# Exploring a minibinder's interface with a DUF3037 protein

The target is a bacterial DUF3037 domain-containing protein.

Target sequence: MPVPNSFNYATVRVVPRVDRDEFVNAGVIVYSSEQNFLGARIEVNEARLRALWPALDVSMVERHLQAICRICVGDPAAGPIARLSKKERFYWLTAPRSAVIQISPVRTGLSSDPESLLNRLAQELVATV

Starting binder sequence: ESILSIYMKASKVILRLNKIGDVSVKALTEEDIKILKKVKKTVSKKELEIAADTDDEDAQIVRLINELQ

Structure prediction before any mutation:
């Protein structure tokens, strides 16, 4: 009987006005050392973001969110952090920030399939269906 | 000193400056300046430009490094 492996995850938040501390979930990051997995899913809801702050530069937000995905896959063109181990990349990605892109507290769970988990978390926590 | 350690130290400088509402060279301590100079020595100009284009906090770090000149 296979034993489920532990995983860590966090949501990616867009905080259009950092001083107001209001946000929309725009992604999720999943890390599992046991399954050698680091992945992210990004979904931007421009209408919700502009409801919080109409002047938000959504193109800039999208570029920065895509950089998260590139770091997760380890694209060396994404800079020096992208070349580090998955554990180090996850630690960096989930560090506290005071920027428009922020990360929720890291949570832990069990799963035998981190790719399937990533898709479910994105549907449950990020999708606006 | 690892590149992750240097980046984390620089990130803490930015966090503190944002908390006080003044992300400028005049708000940097001598220790902050040493940290930012270490980033400049450790990371190539090309890599700093890539980082600045992909992360808002890295862009603030790069801006401060350039202004220290």
């Amino acid at each position: 009987m296979p034993v489920p492996n532990s995983f860590n995850y966090a949501t990616v938040r867009v905080v259009p006005r950092v001083d107001r501390d209001e946000f929309v979930n725009a992604g999720v990051i999943v890390y599992s050392s046991e399954q050698n997995f680091l992945g992210a899913r990004i979904e931007v809801n421009e209408a919700r973001l502009r409801a919080l702050w109409p002047a938000l530069d959504v193109s800039m937000v999208e570029r920065h969110l895509q950089a998260i995905c590139r770091i997760c896959v380890g694209d060396p063109a994404a800079g020096p952090i992208a070349r580090l181990s998955k554990k180090e990349r996850f630690y960096w990605l989930t560090a506290p920030r005071s920027a428009v892109i922020q990360i929720s507290p890291v949570r832990t769970g069990l799963s035998s399939d981190p790719e399937s988990l990533l898709n479910r978390l994105a549907q449950e926590l990020v999708a606006t269906v | 000193e690892s590149i992750l350690s240097i980046y984390m130290k620089a990130s803490k400088v930015i966090l503190r400056l944002n908390k006080i509402g003044d992300v400028s060279v005049k708000a940097l301590t001598e220790e902050d300046i040493k940290i930012l100079k270490k980033v400049k020595k450790t990371v190539s100009k090309k890599e700093l430009e890539i980082a600045a284009d992909t992360d808002d906090e890295d862009a603030q770090i790069v801006r401060l490094i350039n202004e220290l000149q």

All structures and binding outcomes described here are computed predictions, and none has been measured.

## Helix 1 and the loop at position 55

What happens with Met8Ile/Asn18Thr, two replacements in the binder's helix 1?

Prediction: This variant is predicted to bind worse than the start, which remains the running best. Met8 originally rests against the target's Tyr91, Trp92 and Ala95, while Asn18 hydrogen-bonds to its Ser98. Both new side chains branch close to the backbone, which may limit their reach. The variant cannot be placed reliably on the target, however, and neither replacement can be blamed alone.

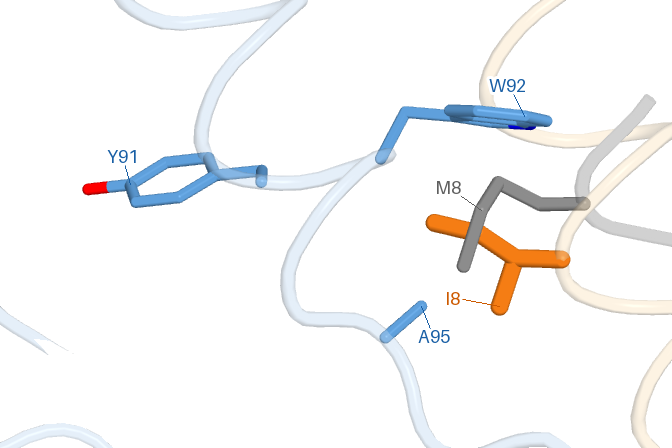
Met8Ile is shown with the old side chain in gray, the new one in orange, and target residues Tyr91, Trp92 and Ala95 in blue. Each close-up shows one of several predicted models, with close polar atoms joined by dashes; only those that persist from model to model count as bonds in the text.

How does the binder fare with Ser11Tyr/Asp55Trp, in helix 1 and the loop after helix 3?

Prediction: Predicted binding is weaker, so the start stays. Ser11 lies against the target's Trp92, and Asp55 forms a salt bridge with its Arg97. The replacements remove a negative charge and add two bulky rings that might crowd the interface, but the variant's binding geometry is too uncertain to tell.

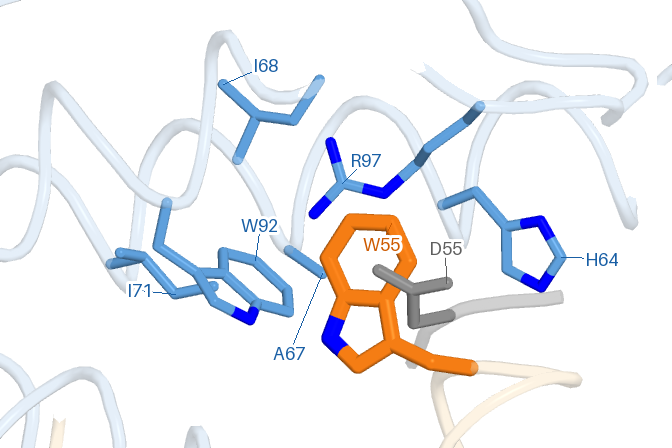
Asp55Trp is shown among target residues including His64, Trp92 and Arg97.

What does Tyr7Met do in helix 1?

Prediction: Predicted affinity rises, and this variant becomes the running best. Methionine touches the same target residues as tyrosine, Ile81 and Trp92. Elsewhere, binder Val43 gains contact with target Pro80, and binder Ile50 with target Gly79. A flexible, nonpolar chain may let the binder settle more comfortably than a rigid ring does.

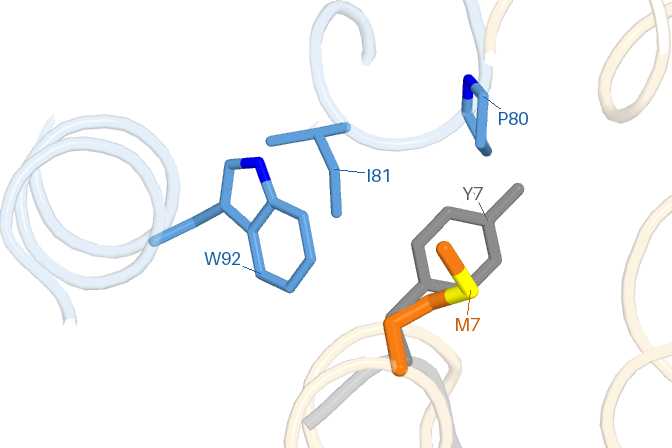
Tyr7Met appears beside the target's Pro80, Ile81 and Trp92.

One helical turn earlier, what is the effect of Leu4Tyr?

Prediction: The variant is predicted to bind far worse, and Leu4 is kept. In the running best, this leucine nestles against the target's Glu88, Tyr91 and Trp92. Tyrosine may be too long for that arrangement, although there is no dependable model of the complex to confirm it.

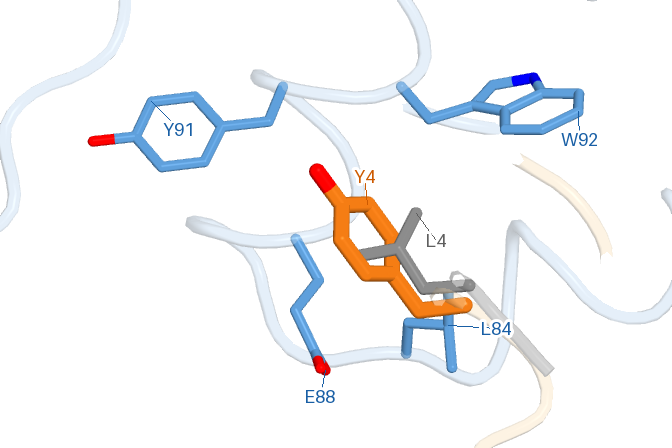
Leu4Tyr is drawn with the target's Leu84, Glu88, Tyr91 and Trp92.

## Helices 3 and 4

What comes of Ala51Met, in the binder's helix 3?

Prediction: Predicted binding is far stronger, and Met51 joins Met7 in the running best. Alanine only grazes the target's Pro80, whereas methionine packs against it, plausibly filling an empty nonpolar space. Contacts also appear from the binder's Leu4, Glu47 and Asp56 to the target's Leu84, Gly79 and Ala99, respectively.

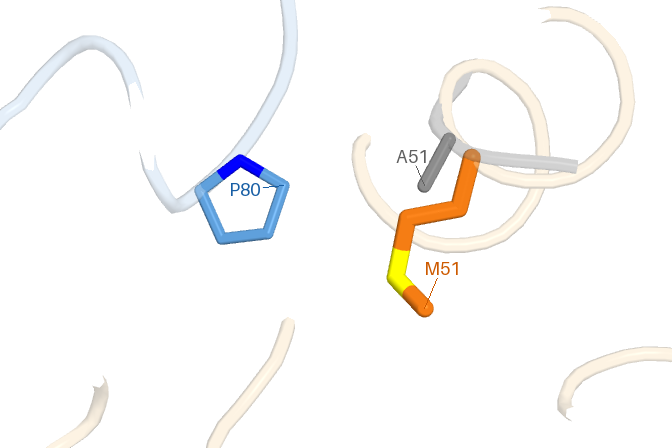
Ala51Met is shown next to the target's Pro80.

Does Asp58Glu, a longer acid in helix 4, make a difference?

Prediction: Predicted affinity falls, so Asp58 stays. Aspartate makes a salt bridge with the target's Arg97, while glutamate lies against its Trp92 instead. Binder Leu4 loses contact with target Tyr91 and Trp92, and binder Asp56 loses a hydrogen bond to the backbone of target Val100. Placing a charge against the largely nonpolar tryptophan may be a poor exchange.

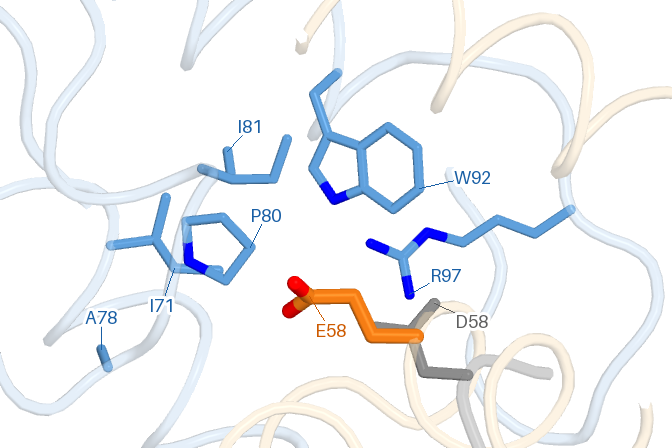
Asp58Glu appears among target residues including Ile81, Trp92 and Arg97.

What about Thr54Arg, at the end of helix 3?

Prediction: Predicted binding is much weaker, and the replacement is dropped. Threonine brushes the target's His64 and Ala67, and arginine makes similarly faint contact with these and Ala78. Meanwhile, binder Asp53 loses its salt bridge to target Arg63, and binder Leu4 and Met8 part from target Tyr91. A long, positive side chain near Arg63 may shift the whole binder.

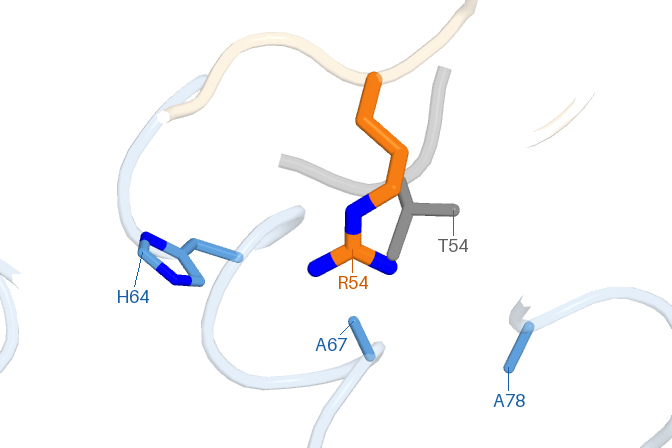
Thr54Arg is shown with the target's His64, Ala67 and Ala78, with the old binder overlaid on the new pose.

How does Ile50Leu, a change of shape in helix 3, turn out?

Prediction: Predicted affinity falls sharply, and Ile50 is retained. Isoleucine fits against the target's Ala77, Ala78 and Gly79, but leucine only skims Ala77 and Gly79. The salt bridge from binder Asp53 to target Arg63 also disappears. Such small target residues offer a surface with little give, which may explain why the position of a branch matters so much.

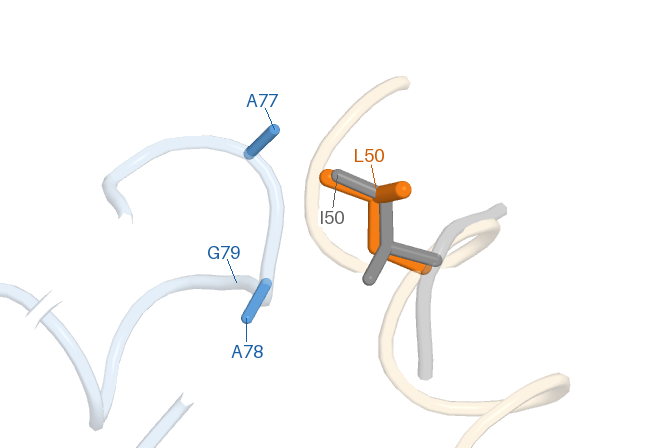
Ile50Leu is drawn beside the target's Ala77, Ala78 and Gly79.

## Around the target's Trp92 and Arg83

Back in helix 1, what follows from Leu4Glu/Ser11Gly?

Prediction: This pair is predicted to bind far worse and is set aside. Leu4 contacts the target's Leu84, Glu88, Tyr91 and Trp92, and Ser11 also meets that tryptophan. The new glutamate could repel target Glu88, and glycine could loosen the helix. With two replacements and no trustworthy placement of the binder, the cause stays open.

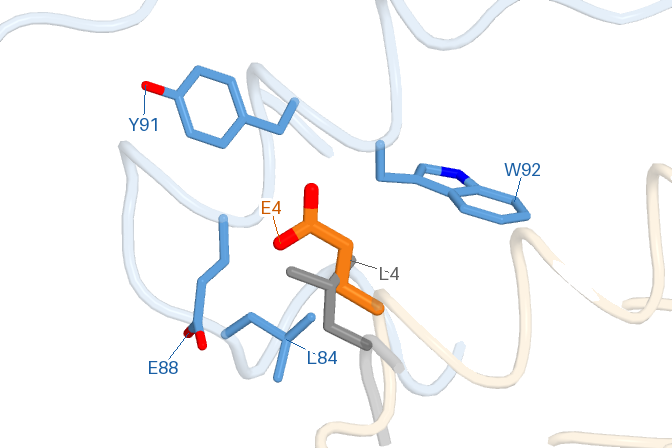
Leu4Glu appears with the target's Leu84, Glu88, Tyr91 and Trp92.

What does Glu47Asp/Asp58Val do across helices 3 and 4?

Prediction: The variant is predicted to bind better, and both replacements enter the running best. Asp47 keeps the contact with target Pro80 and the salt bridge to Arg83, but no longer reaches Gly79. Val58 trades a salt bridge with target Arg97 for packing against Trp92, a natural partner for a nonpolar side chain.

Elsewhere, binder Ser11 gains a hydrogen bond to target Arg97, binder Met51 reaches Trp92, and the backbone of binder Asp53 hydrogen-bonds to Arg63. The binder's Leu4, Met7 and Val43 let go of the target's Leu84, Ile81 and Pro80, respectively. This variant alone cannot show which replacement is responsible.

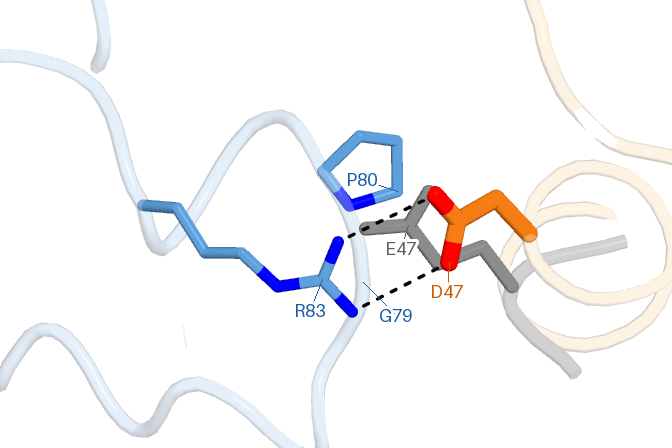
Glu47Asp is shown with the target's Gly79, Pro80 and Arg83.

How does Met8Ile/Asp47Ile, in helices 1 and 3, compare?

Prediction: Predicted binding is far weaker, and neither replacement is kept. Isoleucine cannot reproduce Asp47's salt bridge with target Arg83, and it may not match Met8's fit against the target's Tyr91, Trp92 and Ala95. Either could matter, but the modelled complex is too doubtful to interpret.

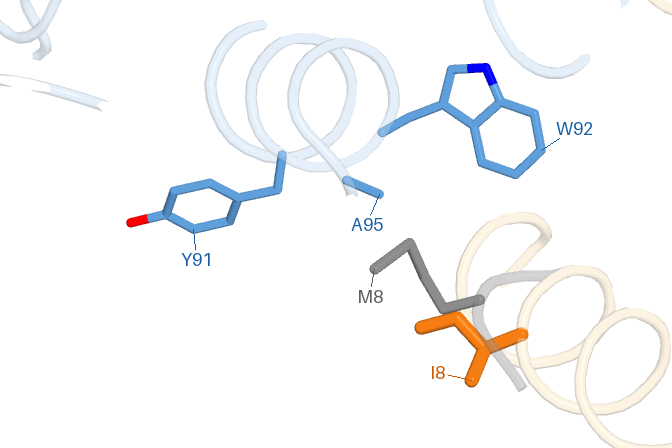
Met8Ile is drawn against the target's Tyr91, Trp92 and Ala95.

And what of Met8Val on its own?

Prediction: Predicted affinity is about the same, so Met8 stays. Valine still meets the target's Tyr91 and Trp92, though it falls short of Ala95. This suggests that the Ala95 contact is dispensable, and that branching near the backbone does not by itself explain the two variants containing Met8Ile.

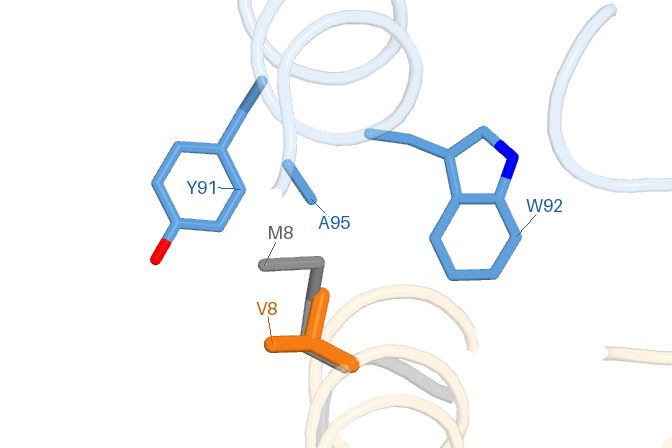
Met8Val appears beside the target's Tyr91, Trp92 and Ala95.

## The target's stretch from Glu88 to Ser98

What is the effect of Asp55Ile in the binder's loop?

Prediction: Predicted affinity falls steeply, and Asp55 remains. Aspartate has only glancing contact with the target's His64, Trp92 and Arg97, whereas isoleucine packs against Trp92. The contacts do not explain the loss. Perhaps an acid near target Arg97 helps even without a salt bridge, or isoleucine suits the loop's shape poorly.

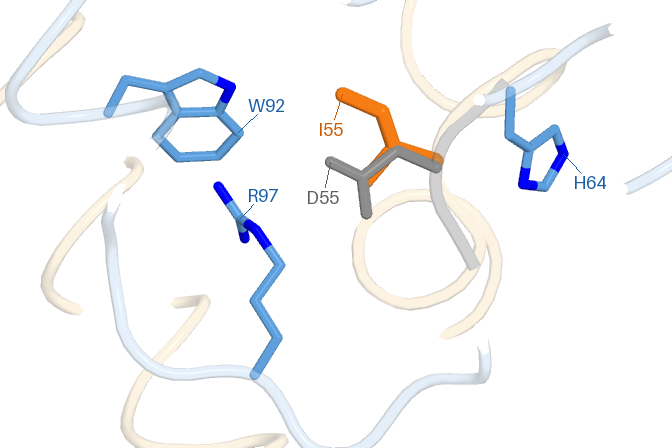
Asp55Ile is shown with the target's His64, Trp92 and Arg97.

How does helix 1 respond to Leu15Asn?

Prediction: Predicted binding is essentially unchanged, and the running best keeps Leu15. Leucine leans on the target's Arg97 and Ser98. Asparagine still touches Arg97 and hydrogen-bonds to the backbone of Pro96 and Ser98, as well as the Ser98 side chain. Those bonds may only repay the cost of taking polar groups out of water.

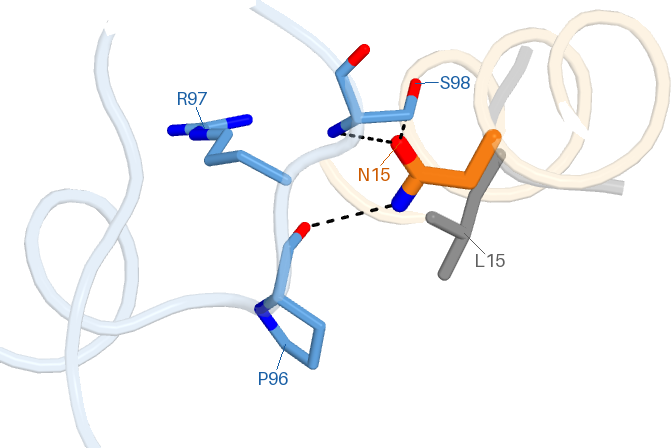
Leu15Asn is drawn alongside the target's Pro96, Arg97 and Ser98.

What does Leu4Tyr do in the present running best?

Prediction: This time predicted affinity holds about level, and Leu4 stays. Leucine now contacts the target's Glu88 and Trp92, while tyrosine meets Leu84, Glu88 and Tyr91, and binder Met8 loses its contact with Tyr91. The replacements since adopted at positions 47, 51 and 58 may seat the binder in a way that leaves room for the ring.

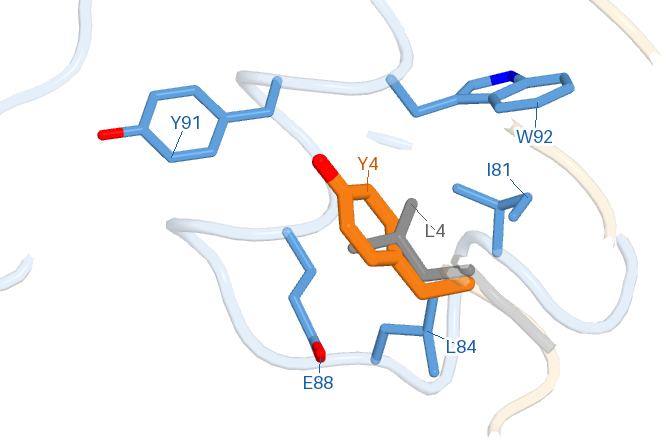
Leu4Tyr appears with the target's Ile81, Leu84, Glu88, Tyr91 and Trp92.

Returning to the loop, what happens with Asp55Glu?

Prediction: The variant is predicted to bind about as well, and is not carried forward. Where aspartate makes only light contact, glutamate packs against and hydrogen-bonds to target Trp92 and forms a salt bridge with Arg97. Binder Ser11 loses its hydrogen bond to that arginine, possibly offsetting the gains. Taken with Asp55Ile, this suggests that charge or polarity matters more here than length.

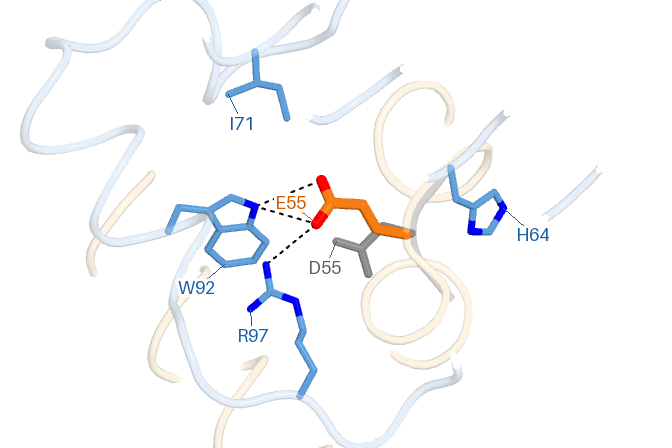
Asp55Glu is shown among the target's His64, Ile71, Trp92 and Arg97.

## The patch around the target's Pro80

What results from Met51Tyr in helix 3?

Prediction: Predicted binding is much weaker, so Met51 is kept. Methionine spans the target's Pro80 and Trp92. Tyrosine leaves Trp92, lies against Gly79, Pro80 and Ile81, and hydrogen-bonds to the backbone of Ile81 and Ala82. These new contacts apparently cannot make up for the fit of a flexible, nonpolar chain.

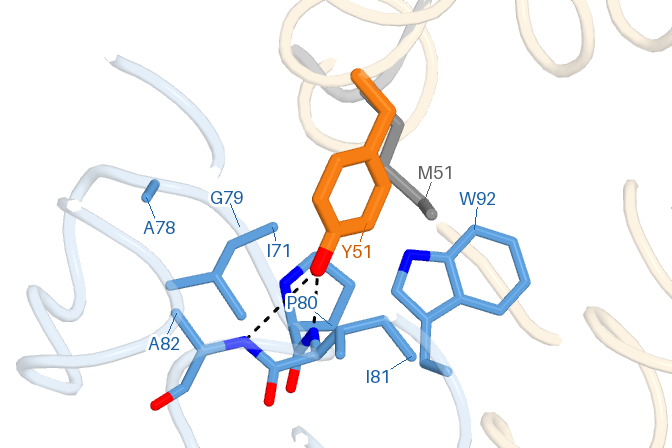
Met51Tyr is drawn with target residues including Gly79, Pro80, Ile81, Ala82 and Trp92.

What if Asp47Glu restores the starting residue at that position?

Prediction: There is little change in predicted affinity, and Asp47 stays. Both acids touch the target's Pro80 and pair with its Arg83, so either length seems to serve. Because this variant retains Val58, it points to Asp58Val as the source of the earlier gain from Glu47Asp/Asp58Val.

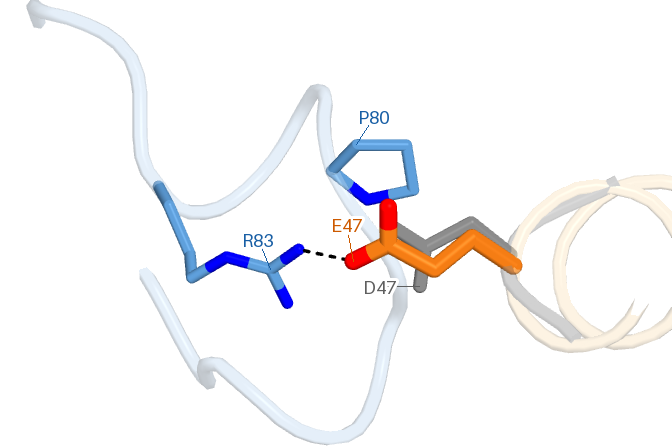
Asp47Glu appears next to the target's Pro80 and Arg83.

And what if Met7Tyr restores the starting residue in helix 1?

Prediction: The variant is predicted to bind far worse, and Met7 remains. Methionine contacts the target's Trp92, while tyrosine touches Pro80 and Ile81 as well. However, binder Ser11 loses its hydrogen bond to target Arg97. As the Tyr7Met variant also suggests, the ring may keep the rest of the binder from settling into place.

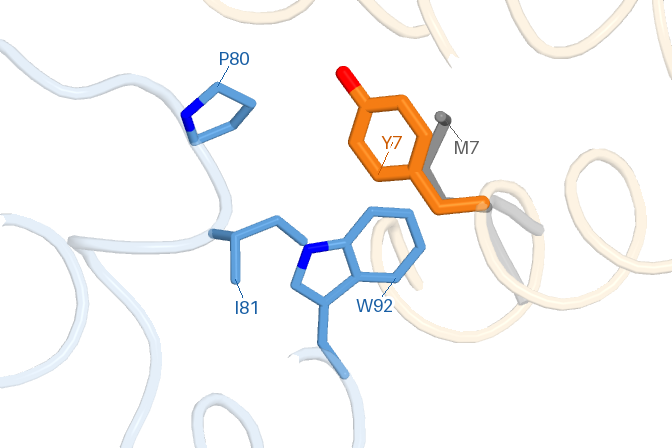
Met7Tyr is shown with the target's Pro80, Ile81 and Trp92.

## The whole interface

The best design overall carries Tyr7Met/Glu47Asp/Ala51Met/Asp58Val. It is predicted to bind far better than the start, and its interface is modelled with confidence.

Final binder sequence: ESILSIMMKASKVILRLNKIGDVSVKALTEEDIKILKKVKKTVSKKDLEIMADTDDEVAQIVRLINELQ

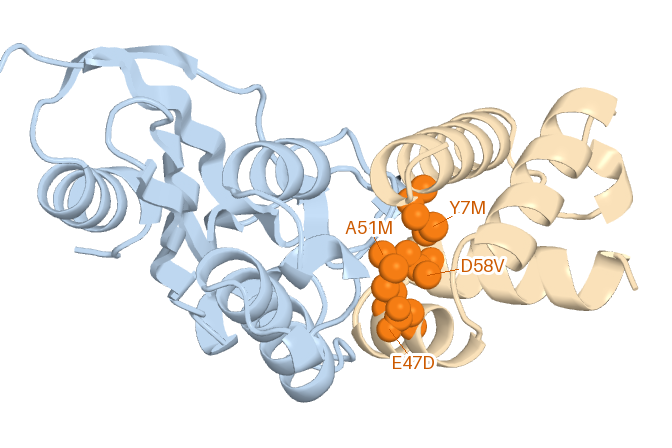
The final complex is shown with the target in pale blue, the binder in pale orange, and the side chains that differ from the start as orange spheres.

The predictions favor nonpolar, nonaromatic side chains around the target's Trp92 and Pro80: methionine at binder positions 7 and 51, and valine at 58. On helix 3 they also prefer isoleucine to leucine at 50, against target Ala78, and threonine to arginine at 54, beside target His64 and Ala67. Binder positions 4 and 8 complete the packing with some latitude. Valine can stand in for Met8, whereas tyrosine's ability to replace Leu4 depends on the rest of the binder.

Around this core, the predictions favor an acid of either length at binder position 47, facing target Arg83, and at 55, near target Arg97. The final model also pairs binder Asp53 with target Arg63, binder Ser11 and Glu57 with target Arg97, and binder Asn18 with target Ser98, though no variant tests these positions alone. Binder position 15 accepts leucine or asparagine.

The predictions argue against tyrosine at 7 or 51, leucine at 50, arginine at 54, isoleucine at 55 and glutamate at 58. Several of these add local contacts while predicted binding weakens, so a side chain is best judged by how the whole interface fits around it.